Designing a minibinder for CbpM

The target is the chaperone modulatory protein CbpM from Alphaproteobacteria.

Target sequence: MMRVDEIVEQIETLQRSDLDAWISEALISPQEDAGTLFFSEMECARIRLICTLHYELEIDAETVPVVLSLVDQLHQTRQRLLKLTAAVAAQDKAVQAAILAAIDLGDGIDEKS

Starting binder: EEEEEEEEFIEAFPEQFSILKKVIKLIMAAKGDKEDEEEREEKFERFGKDFEEYYLAYIREERERRRRRRQ

All structures and binding effects described here come from computation, not from measurement.

1. How does Tyr54→Phe alter the way the starting binder recognises the target? Predicted recognition is essentially unchanged. On the binder's second helix, either ring lies against the target's Met42, Ala45, Arg46, Val71 and His75. Removing the hydroxyl costs hydrogen bonds to target Arg46 and Asp72, so the ring seems to matter more than those bonds. The starting design remains the current lead.

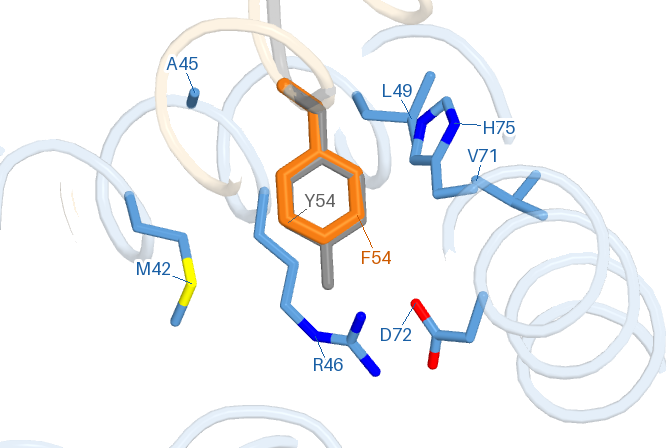
Tyr54→Phe, with the old side chain gray, the new one orange, and target residues including Met42, Arg46 and Asp72 blue. Only one of the repeated predictions is pictured each time, with dashes for its possible hydrogen bonds; only those that persist from model to model count as bonds in the text.

2. True or false: compared with the current lead, Phe9→Glu + Asp50→Trp changes binding very little. False; predicted binding deteriorates sharply. In the lead, first-helix Phe9 touches target Leu81, while second-helix Asp50 meets target Leu49 and hydrogen-bonds to Thr52. The candidate cannot be placed reliably, so its contacts are unknown. Charge at a greasy contact or bulk at a polar one could be responsible.

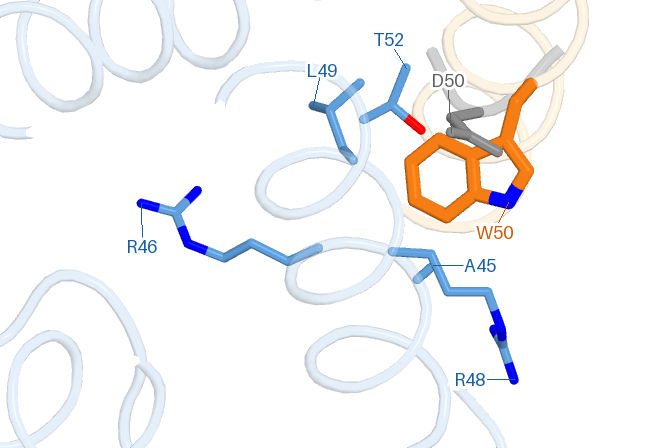
Asp50→Trp, overlaid on the earlier pose, near target Arg48, Leu49 and Thr52.

3. Would Tyr58→Phe likely compromise the binder's hold on the target? Unlikely; the modelled hold stays about the same. This second-helix ring still rests on target Met42 and Gln79 but loses its hydrogen bond to Gln79, which appears dispensable.

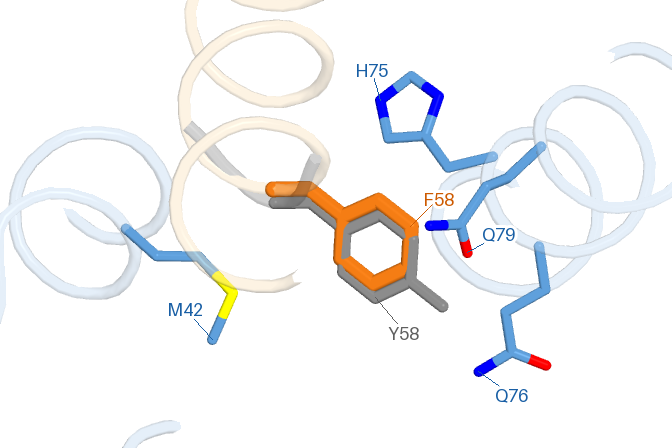
Tyr58→Phe beside target Met42 and Gln79.

4. Is binding gained or reduced with Ile27→Ala? Neither, by prediction. Ile27, on the first helix, reaches target Ile59 and Thr63, whereas the smaller alanine reaches only Ile59. The extra hydrophobic surface seems to add little.

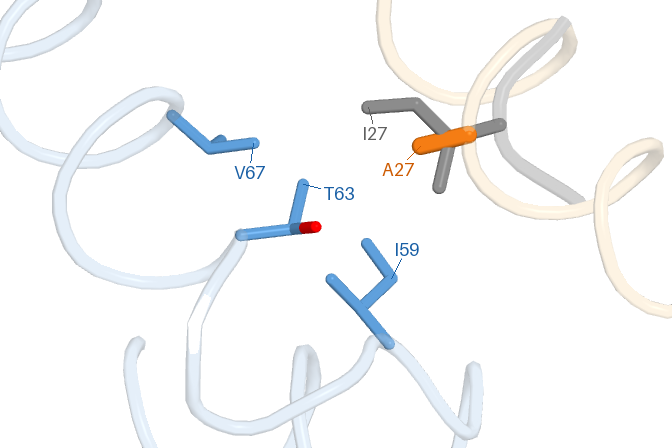
Ile27→Ala near target Ile59, Thr63 and Val67.

5. Would Arg60→His be a step backward for this binder? No, the prediction is more like standing still. Second-helix Arg60 forms a salt bridge with target Glu41, while histidine finds no lasting contact. That bridge may be worth little, or a new one between binder Lys31 and target Asp60 may compensate.

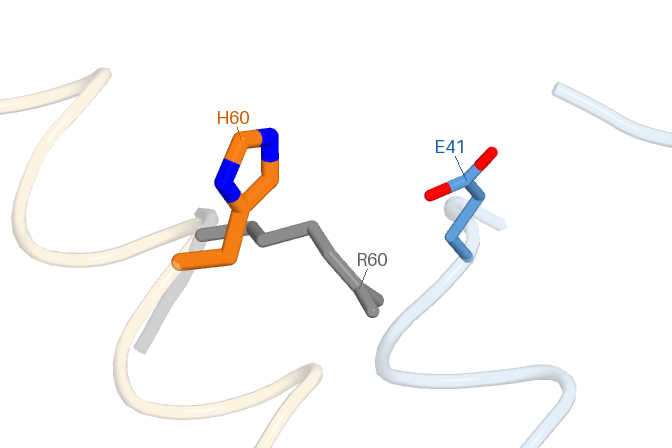
Arg60→His near target Glu41.

6. What does Phe44→Gln do to the binder's affinity for the target? It lowers the predicted affinity. Second-helix Phe44 only grazes target Leu57, and glutamine makes no stable contact. Elsewhere, the binder loses contacts with target Thr63 and Leu82. So small a direct contact hardly explains the drop; perhaps the hydrophobic ring helps hold the binder's helices in place.

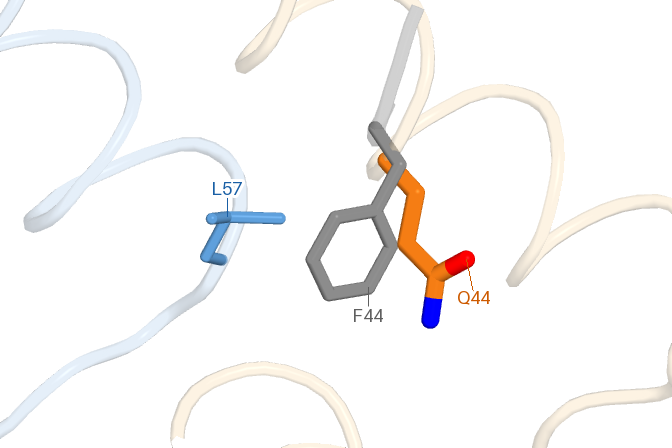
Phe44→Gln near target Leu57.

7. How does Asp33→Gln + Arg46→Lys alter recognition of the target? Predicted recognition improves, and this candidate becomes the current lead. Asp33, in the binder's loop, puts a negative charge near target Glu58, whereas neutral glutamine brushes Leu57 and Glu58. At binder position 46, on the second helix, lysine meets target Thr52 as arginine does. Binder Lys31 also gains a salt bridge to target Asp60. Relief of charge repulsion is a plausible cause, but neither substitution is tested alone.

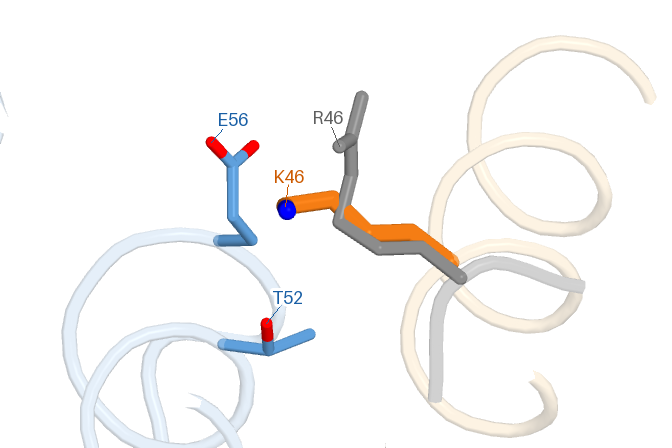
The binder's Arg46→Lys beside target Thr52 and Glu56.

8. True or false: made in this new lead, Tyr54→Phe changes binding very little. True, according to the model. The hydrogen bonds to target Arg46 and Asp72 disappear again, now along with contacts to Val71 and His75. The ring still covers target Met42, Ala45, Arg46 and Leu49, and a new salt bridge from binder Glu8 to target Arg78 may offset the losses.

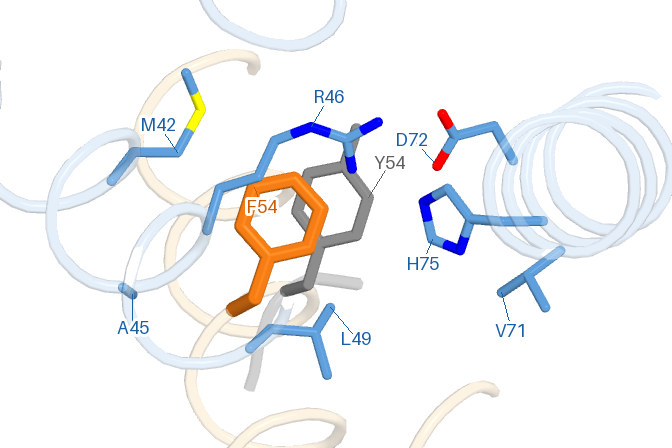
Tyr54→Phe among target Met42, Arg46, Leu49 and Asp72.

9. Would Tyr58→Arg likely loosen the binder's hold? Unlikely; the computed hold is much the same. Arginine keeps tyrosine's contacts with target Met42 and His75 but leaves Gln76 and Gln79. It forms a salt bridge with target Asp72 while approaching the target's positive Arg46, so gains and costs may cancel.

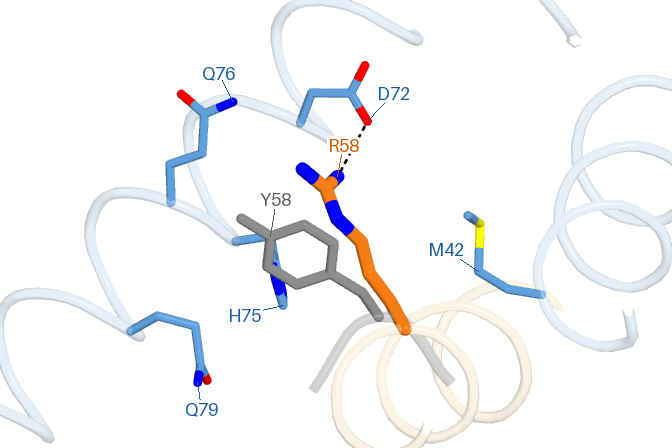
Tyr58→Arg among target Met42, Asp72, His75 and Gln79.

10. Is binding gained or reduced with Phe51→Leu + Tyr55→Gly? Neither; predicted binding stays level. On the second helix, leucine keeps Phe51's contact with target Val71 and its backbone hydrogen bond to His75, but no longer nestles against Leu74 or His75. Tyr55 lies against target His75 and Arg78, whereas glycine merely skims His75. New contacts from binder Phe9 and Ile10 to this patch may make up for the missing rings.

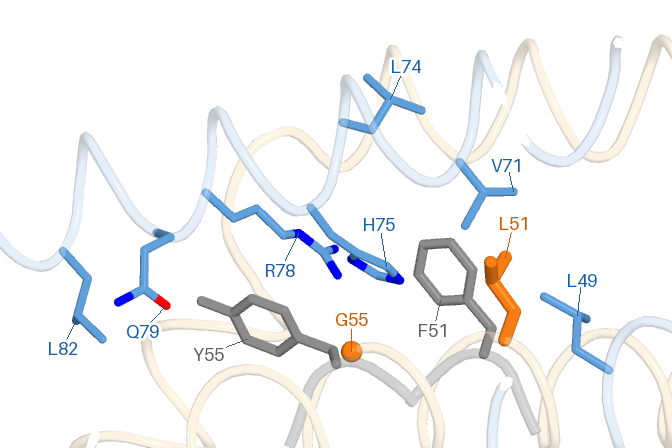
Phe51→Leu + Tyr55→Gly facing target Val71, Leu74, His75 and Arg78.

11. Would Asp50→Gly + Ala57→Leu be a step backward? Yes, predicted binding worsens. Glycine gives up Asp50's hydrogen bond to target Thr52 and most of its contact with Arg48 and Leu49, and it may destabilise the second helix. Further along that helix, leucine meets the same target residues as alanine, Glu41 and Met42, adding bulk without new partners. Either substitution could cause the decline.

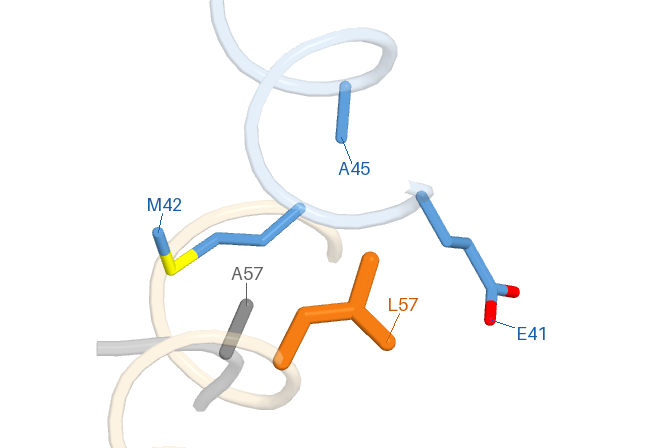
Ala57→Leu beside target Glu41, Met42 and Ala45.

12. What does Phe9→Leu + Glu35→Asp do to affinity? Nothing meaningful; computed affinity holds steady. Phe9 has no consistent target contact in the current lead, while leucine reaches target Thr85. In the binder's loop, aspartate is shorter than glutamate but still places a negative charge near target Glu58, so any repulsion probably persists.

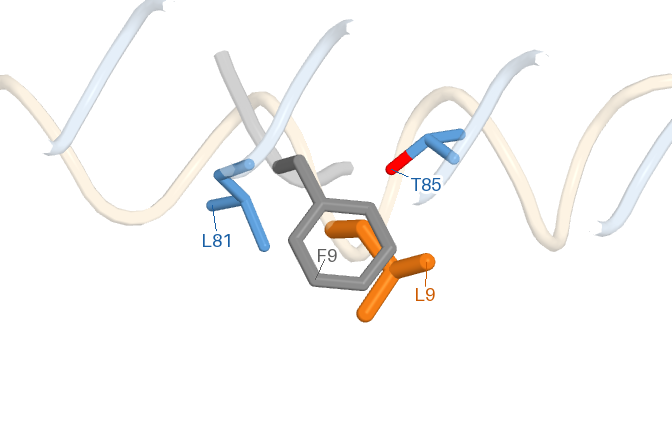
Phe9→Leu near target Leu81 and Thr85.

13. How does Phe9→Thr + Gln16→Tyr alter recognition? In the model, it is about the same. Neither side chain at binder position 9 settles against the target. Further along the first helix, tyrosine touches target Leu74 just as glutamine does, so the larger ring seems to find nothing more to grip.

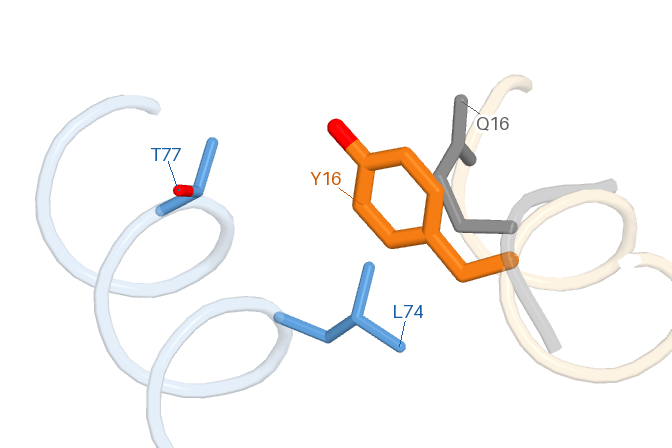
Gln16→Tyr near target Leu74 and Thr77.

14. True or false: compared with the current lead, Glu62→Ala changes binding very little. True, as computed. Glu62, on the second helix, leans on target Gln79, which alanine scarcely reaches. This contact appears to contribute little.

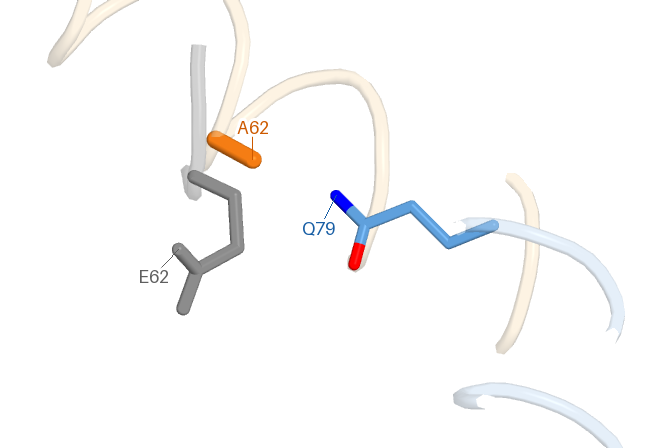
Glu62→Ala near target Gln79.

15. Would Glu62→Asp likely compromise the hold on the target? Unlikely; the hold is expected to stay the same. Aspartate replaces simple contact with a hydrogen bond to target Gln79 and a salt bridge to Lys83. Such pairings compete with water, which may explain why they bring no net gain.

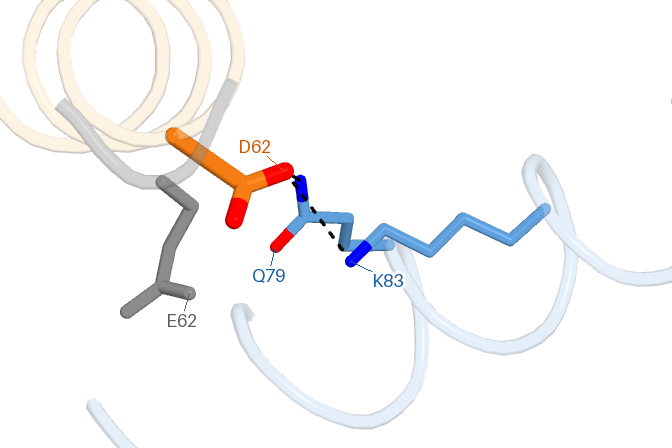
Glu62→Asp near target Gln79 and Lys83.

16. Is binding gained or reduced with Lys31→Gln? Gained, by prediction, and this candidate becomes the current lead. First-helix Lys31 hydrogen-bonds to the backbone of target Glu58 and forms a salt bridge with Asp60. Glutamine gives up the bridge but bonds to the backbones of both residues, and binder Gln33 gains a bond to the backbone of target Leu57. An amide can both donate and accept hydrogen bonds, which probably suits this target loop.

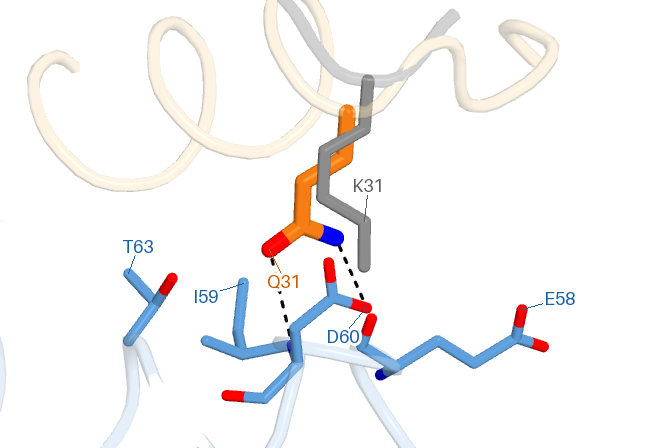
Lys31→Gln beside target Glu58, Ile59 and Asp60.

17. Would Phe51→Tyr + Tyr58→Arg be a step backward? No, modelled binding stands still. Tyrosine at binder position 51 keeps the contact with target Val71 but loses His75. Arginine again trades target Gln79 for a salt bridge to Asp72, close to the target's Arg46, and also hydrogen-bonds to His75. The exchanges seem to balance.

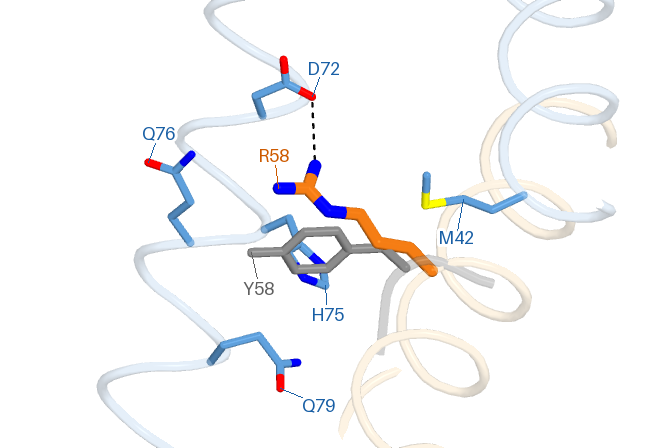
Tyr58→Arg beside target Met42, Asp72, His75 and Gln79.

18. What does Ala57→Val do to affinity? It lowers the computed affinity. Alanine touches target Met42, and valine adds Glu41, while binder Glu61 swaps its hydrogen bond to target Ser40 for one to the backbone of Met42. Branched valine may crowd this spot, and it is less suited to a helix. Crowding would also fit the earlier leucine candidate, although that carries a second substitution.

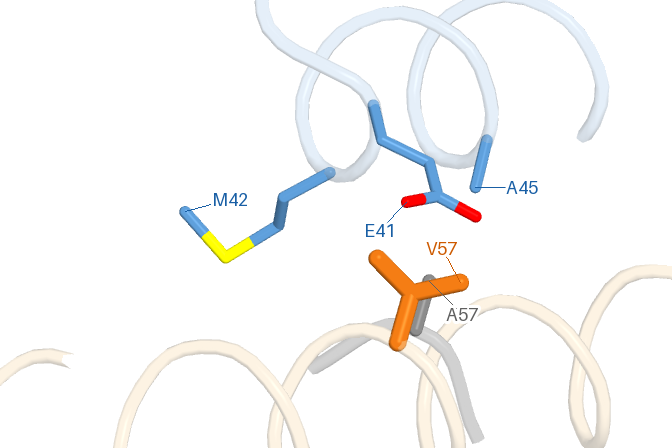
Ala57→Val beside target Glu41, Met42 and Ala45.

The best design overall is candidate 16, which carries Lys31→Gln + Asp33→Gln + Arg46→Lys. It is predicted to bind far better than the starting design, and its interface is modelled with confidence.

Final sequence: EEEEEEEEFIEAFPEQFSILKKVIKLIMAAQGQKEDEEEREEKFEKFGKDFEEYYLAYIREERERRRRRRQ

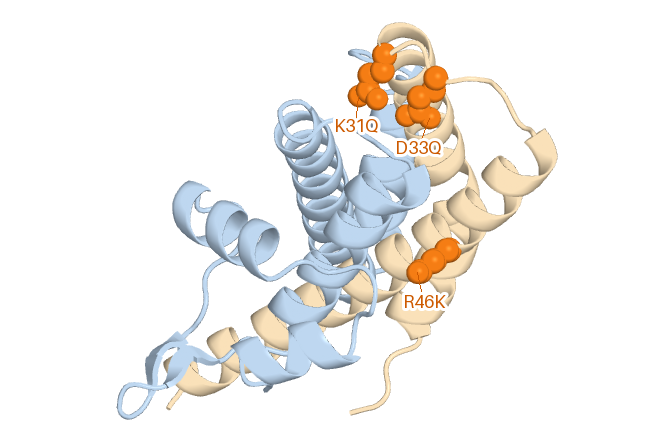
The final complex, with the target pale blue, the binder pale orange and the side chains that differ from the start as orange spheres.

The predictions favor a binder that covers CbpM's helices with hydrophobic side chains. On the binder's first helix, Leu20, Ile24 and Met28 meet target Leu74, Val67 and Leu57, respectively. On the second, Phe47 covers target Leu49, Leu53 and Leu57. These four are never varied, so their importance is inferred from contacts alone. Binder position 54 spans a broad patch around target Met42 and Ala45, where tyrosine and phenylalanine serve about equally well.

Around the target's acidic Glu58 and Asp60, the predictions favor neutral amides that bond to the backbone. Glutamine at binder position 31 helps as a single substitution, while Gln33 is supported only in combination with Lys46. Binder positions 27, 51, 55, 58, 60 and 62 tolerate the substitutions tried, and new salt bridges from 58 or 62 bring no predicted benefit.

Finally, the predictions favor keeping the binder's Ala57 small and its Phe44 hydrophobic, and they argue against valine at 57 or glutamine at 44. More tentatively, they favor retaining Asp50 and its hydrogen bond to target Thr52, since the candidates with tryptophan or glycine there both fare worse, though each also carries another substitution.